The target, an SRPBCC domain-containing protein from the Bacteroidota/Chlorobiota group: MKKSDPPIVIKTSFDIGTATLWKALTHLPEMKNWYFEMLEAFEARKGFKTSFKVNSEDRTFTHIWEVTEVVPGEKITYSWHFEEYPGSSTSTFEISGTDHQSELVLTVWVQEDFPPGIPEFKRESCIGGWEYFLHGNLKNYLSA

The starting design, a 69-residue minibinder: SDPRLRKQLDYLDEQFDEAERRLRDAERRARGGNDKDRRRLAREAEVFQALAAFYRMIRQQLINRLERQ

Predicted complex (target, then binder):
């Protein structure tokens, strides 16, 4: 993934209201169900930092997040980098809709280039991961 | 068992199987030597390789969580 790449943009919609979607995106107990089970802490507050490890068979990815923007109930942005590798990105979640129906737009911008030759950092791997989380896991979680 | 974890694993495996089917189709089409089909094969191989890295990472974690139950 490179700074010169276009952003990753993923849209999905739900048959639940924006308040329910916001809670699913920002409350730690809910995030552990559809997103990252190993998350230890999260608050939707500018300046909040969290860290957690995800292991591949031959690599460790220590995720480092910092919340950089919050519009309560509507938008959250956090930065994303890894202890073990150069590169950074931002992930912005934007919510719109009603109390019965909602849309989520995820936008990912690369801020600093990720190393070439690491399969997990290829653009297609990242797109596949977000589709798994948002079109798969989150949709299933909210339809239960 | 946790049906949510099983559903997540099944969905992951379905995505991987679809990527593999697309790769195999691209390989078959490219045997004719057509440049369009060879470029398609190169794209599908890259997609499959990238998804395989993601699938291995997530799949092992889902299996570990299922075994902890």

The site was largely helical. The binder's first helix lay against target residues N33 and Y132 to Y141, while its second ran from around E124, past Y132, to a strand bearing V54 and the loop residue E37. All structures and outcomes here were computed, so they are predictions of binding and not measurements. Each variant was compared with the template, the best design up to that point. Below, binder residues are given by position, and labels such as Y132 belong to the target.

The first variant changed R to Y at position 56, where the arginine grazed E57. It underperformed in silico and could not be docked with confidence. Losing a positive charge near the glutamate may have been the cost.

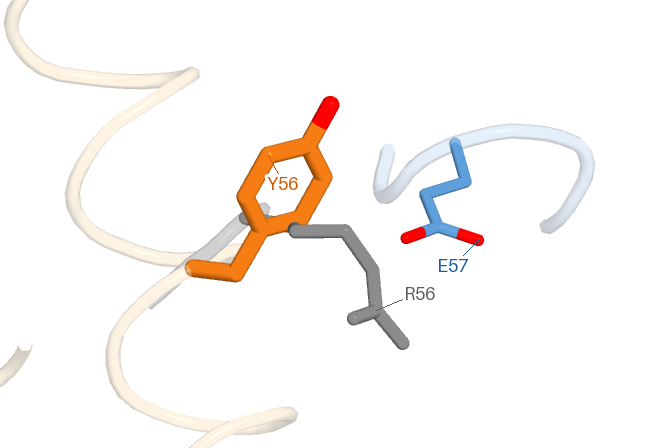
R to Y at position 56 near E57, with the old side chain gray, the new one orange and target residues blue. Dashes in these pictures mark polar contacts in a single prediction; the text follows the consensus of the predictions, so the two can differ.

Four substitutions came together next: L to K at position 12, Q to D at 49, F to Y at 54 and R to K at 65. The leucine had packed against Y132, the phenylalanine against G129 and Y132, and the arginine against E37; the glutamine had no lasting contact. Computed binding went down, and no reliable pose emerged. Polar groups at hydrophobic contacts were plausible culprits, though none was tested alone.

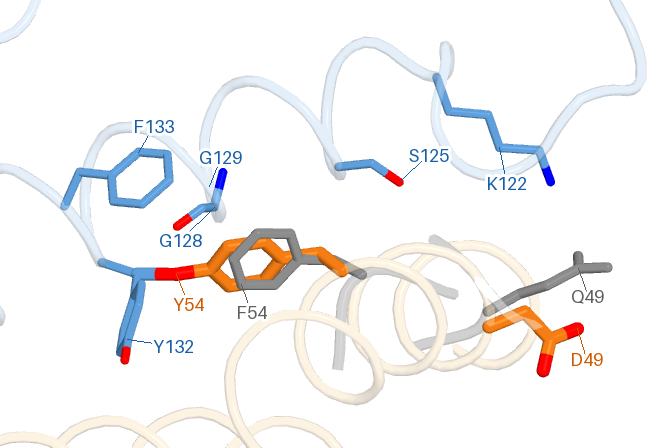
F to Y at position 54 and Q to D at 49, with S125, G129, Y132 and F133.

Another variant combined Q to E at position 8, L to Y at 12, Q to R at 15 and R to I at 56. Glutamine 8 had hydrogen-bonded to the N33 backbone and touched N137, while glutamine 15 had no stable partner; positions 12 and 56 met Y132 and E57 as before. The modelled interface deteriorated, leaving the placement uncertain. Glutamate cannot donate a hydrogen bond as glutamine does, but any of the substitutions could have contributed.

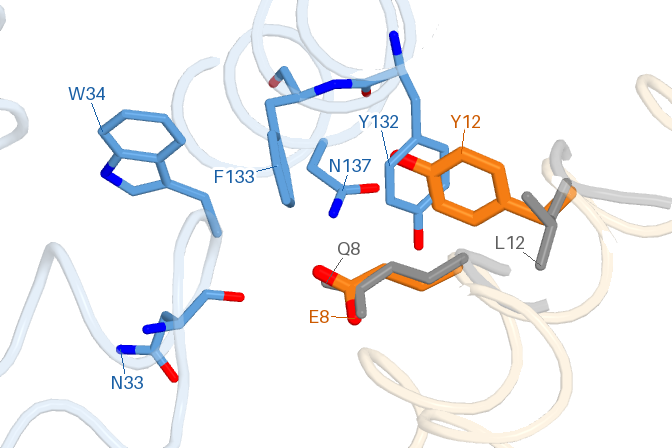
Q to E at position 8 and L to Y at 12, overlaid on the template's pose near N33, Y132 and N137.

R to N at position 65 replaced the arginine resting on E37. This was computed to be unfavorable, with no dependable pose. A short, neutral asparagine probably lacked the reach and charge to engage the glutamate.

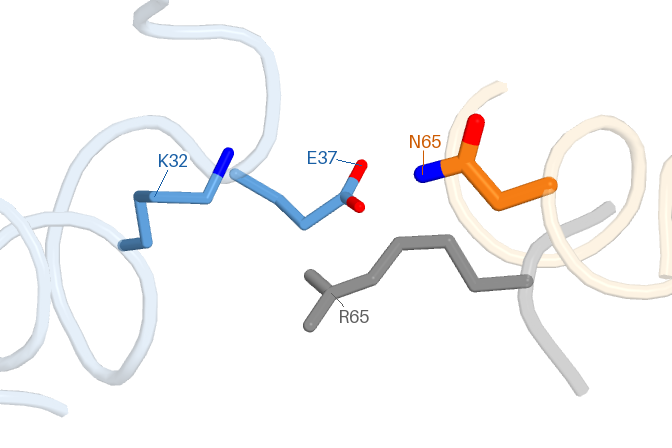
R to N at position 65, overlaid on the template's pose near K32 and E37.

Q to F at position 8 exchanged the glutamine that met N33 and N137. The substitution was expected to reduce affinity, and the binder's placement became unclear. The ring could not supply the hydrogen bond and may have crowded this polar spot.

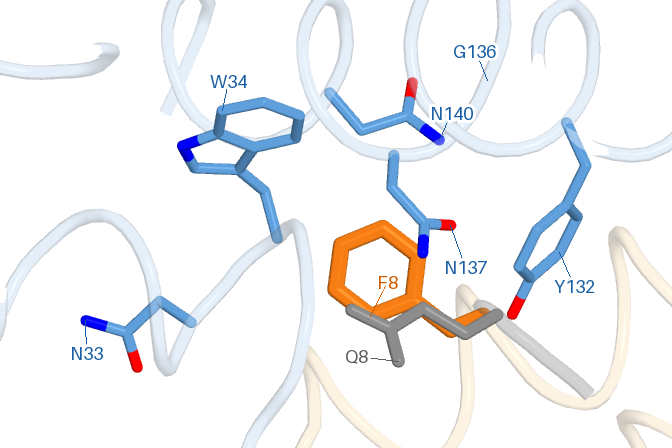
Q to F at position 8, overlaid on the template's pose near N33, Y132 and N137.

With I to S at position 58, the residue changed was an isoleucine packed against Y132. Computed binding fell and no convincing complex formed, perhaps because small, polar serine covered the aromatic ring poorly.

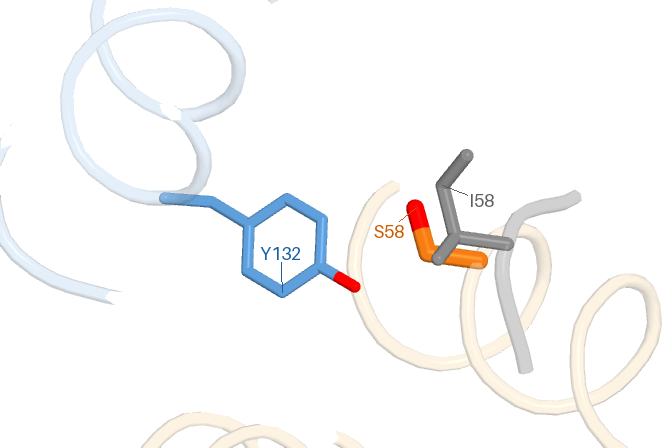
I to S at position 58, with Y132.

L to V at position 12 altered another contact with Y132. The variant underperformed in silico, without a trustworthy pose. Valine is shorter and less suited to helices, so hydrophobicity alone apparently did not suffice.

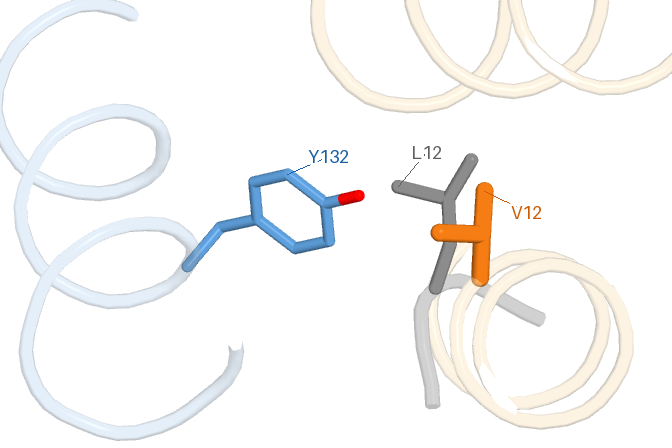
L to V at position 12, with Y132.

The starting design was still the template for L to K at position 51, where the leucine brushed E124 and G128. The modelled interface improved, and this variant became the template. The lysine lay loosely by E124, S125 and E131, while position 4 gained packing on N33 and position 54 on F133. A positive charge probably suited the flanking glutamates better than leucine had.

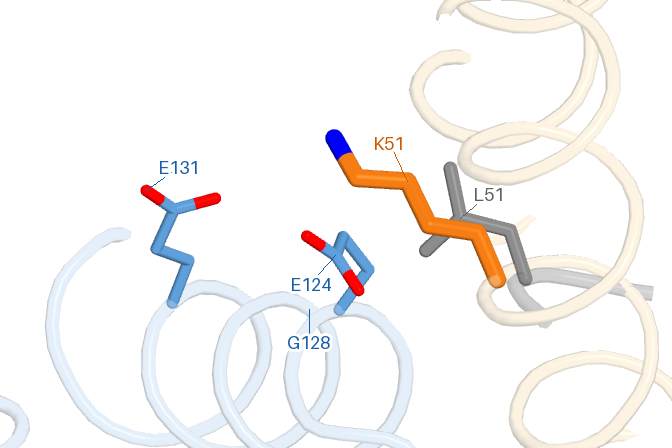
L to K at position 51, with E124, G128 and E131.

Y to I at position 11 replaced a tyrosine lying on Y132 and G136. Computed binding went up, and the substitution was carried forward. Isoleucine kept the same partners, and Y132 gained a hydrogen bond from the backbone at position 8 and packing from position 15. Position 4 lost Y141, and position 68 lost its salt bridge to E37. The smaller side chain may have let the first helix settle closer to Y132.

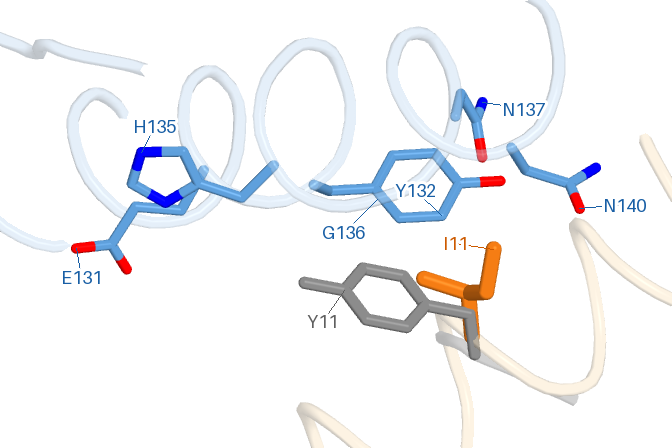
Y to I at position 11, with Y132, G136 and N140.

R to A at position 56 revisited the arginine at the fringe of E57. It was computed to be unfavorable. Alanine made no consistent contact, although position 65 gained a salt bridge to E37. Since large and small neutral replacements both lost ground, charge seemed the likelier requirement.

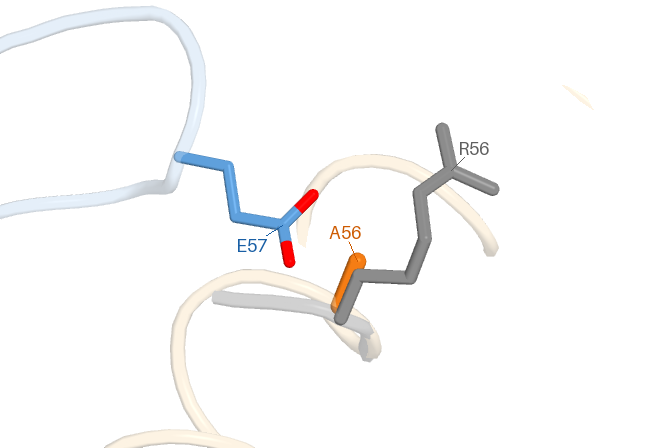
R to A at position 56, with E57.

L to V at position 12, the leucine against Y132, was then tried on the updated template. It was expected to reduce affinity sharply, and the pose was again unreliable. Leucine's reach to the ring apparently still mattered.

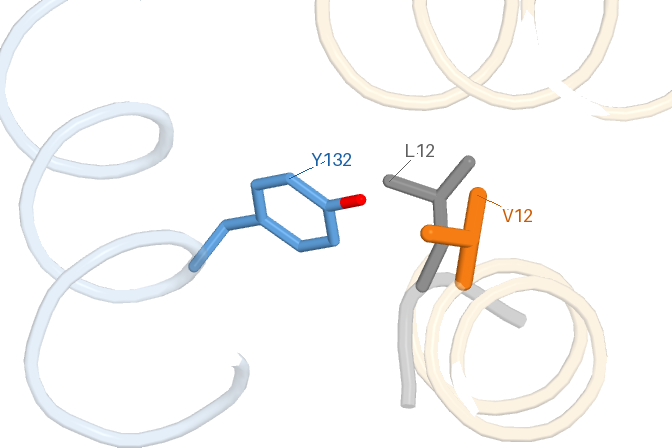
L to V at position 12, beside Y132.

F to W at position 54 enlarged a ring nestled against G129, Y132 and F133. The modelled interface deteriorated greatly. Tryptophan retained G129 and F133 but lost Y132. Glycine leaves a shallow hollow on a helix, and the larger ring may have fitted it badly.

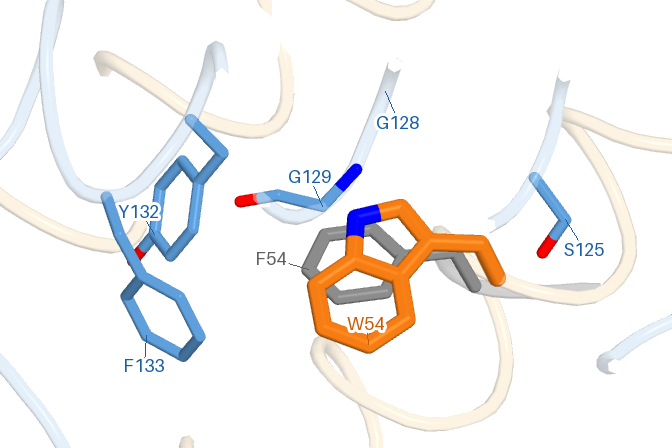
F to W at position 54, with G129, Y132 and F133.

Q to N at position 8 shortened the residue that hydrogen-bonded with N33 and Y132 and touched N137. This variant outperformed the template in silico and replaced it. Asparagine preserved those interactions, while position 4 gained a hydrogen bond to N140 and regained Y141, and position 11 reached N140. A shorter amide likely allowed a closer fit without giving up the hydrogen-bond donor.

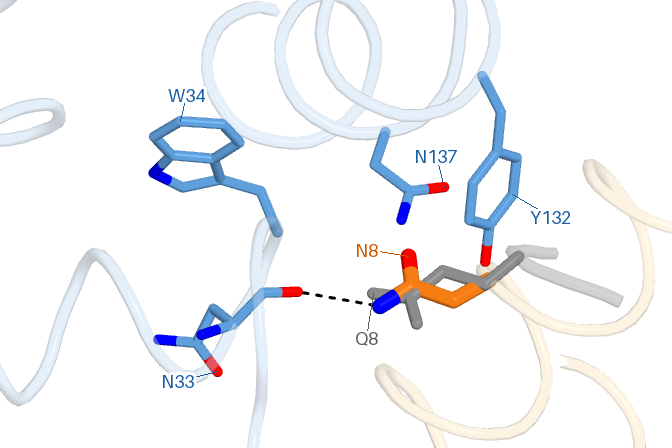
Q to N at position 8, with N33, Y132 and N137.

The following variant joined L to V at position 12, V to E at 47, F to W at 54 and R to S at 65. The old residues had, respectively, packed on Y132, skimmed E124, covered the G129 hollow and formed a salt bridge with E37. Computed binding dropped steeply, with no credible pose. The substitutions at 12 and 54 had each been unfavorable alone, and the others may have added repulsion at E124 and lost attraction at E37.

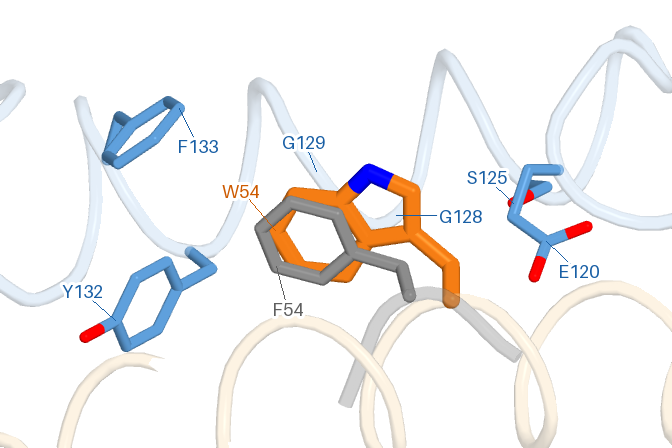
F to W at position 54, with S125, G129, Y132 and F133.

R to Y at position 4, K to A at 7, A to F at 50 and M to F at 57 were also made together. The arginine had contacted N33, N140 and Y141, and the lysine N140. The alanine had sat against K122, E124 and S125, and the methionine against V54, S56, F61 and E120. The set was computed to be strongly unfavorable and left the docking unresolved. Rigid rings may have overfilled snug spaces, though the blame could not be apportioned.

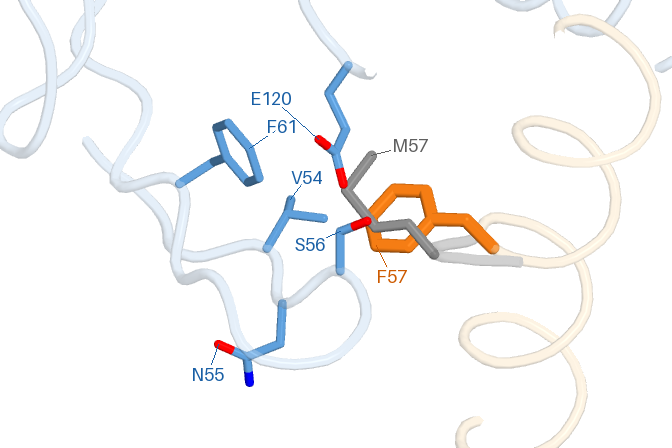
M to F at position 57, with V54, S56, F61 and E120.

A further variant carried Q to Y at position 15, E to D at 46, V to K at 47 and N to E at 64. The glutamine had packed on Y132 and the valine had grazed E124; the other two had no regular partners. The combination was expected to enhance affinity and was kept. Tyrosine 15 spread over E131, Y132 and G136, hydrogen-bonding to the G136 backbone, and lysine 47 packed on E124. Positions 46 and 64 still made no steady contact. The binder's tyrosine 55 gained packing and a hydrogen bond at G128, while position 54 lost Y132. Broader coverage and complementary charge could both have helped, but no substitution was isolated.

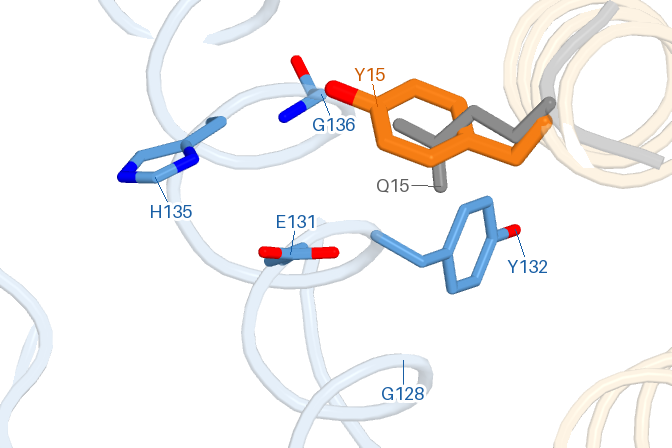
Q to Y at position 15, with E131, Y132 and G136.

That variant was the best overall and far outperformed the start in silico, with a confidently modelled interface. It carried asparagine 8, isoleucine 11, tyrosine 15, aspartate 46, lysines 47 and 51, and glutamate 64. Lysine 51 now formed a salt bridge with E131.

The final design: SDPRLRKNLDILDEYFDEAERRLRDAERRARGGNDKDRRRLAREADKFQAKAAFYRMIRQQLIERLERQ

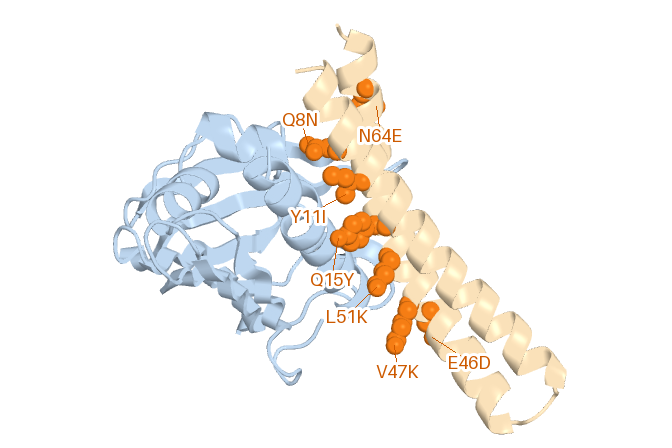
The final complex, with the target pale blue, the binder pale orange and the substituted side chains as orange spheres.

For this target, the predictions favored closely fitted hydrophobic side chains around Y132, F133 and their neighboring glycines: isoleucine at binder positions 11 and 58, leucine at 12 and phenylalanine at 54. Position 8 did best with a short amide facing the N33 backbone. Positive charge was favored near the target's glutamates, with lysine at 51 and arginine at 56 and 65. Tyrosine 15 and lysine 47, and keeping arginine 4, lysine 7, alanine 50 and methionine 57, had support only from combined variants. The predictions argued against shrinking positions 12 or 58, placing bulkier rings at 8 or 54, and removing the charges near E37 and E57.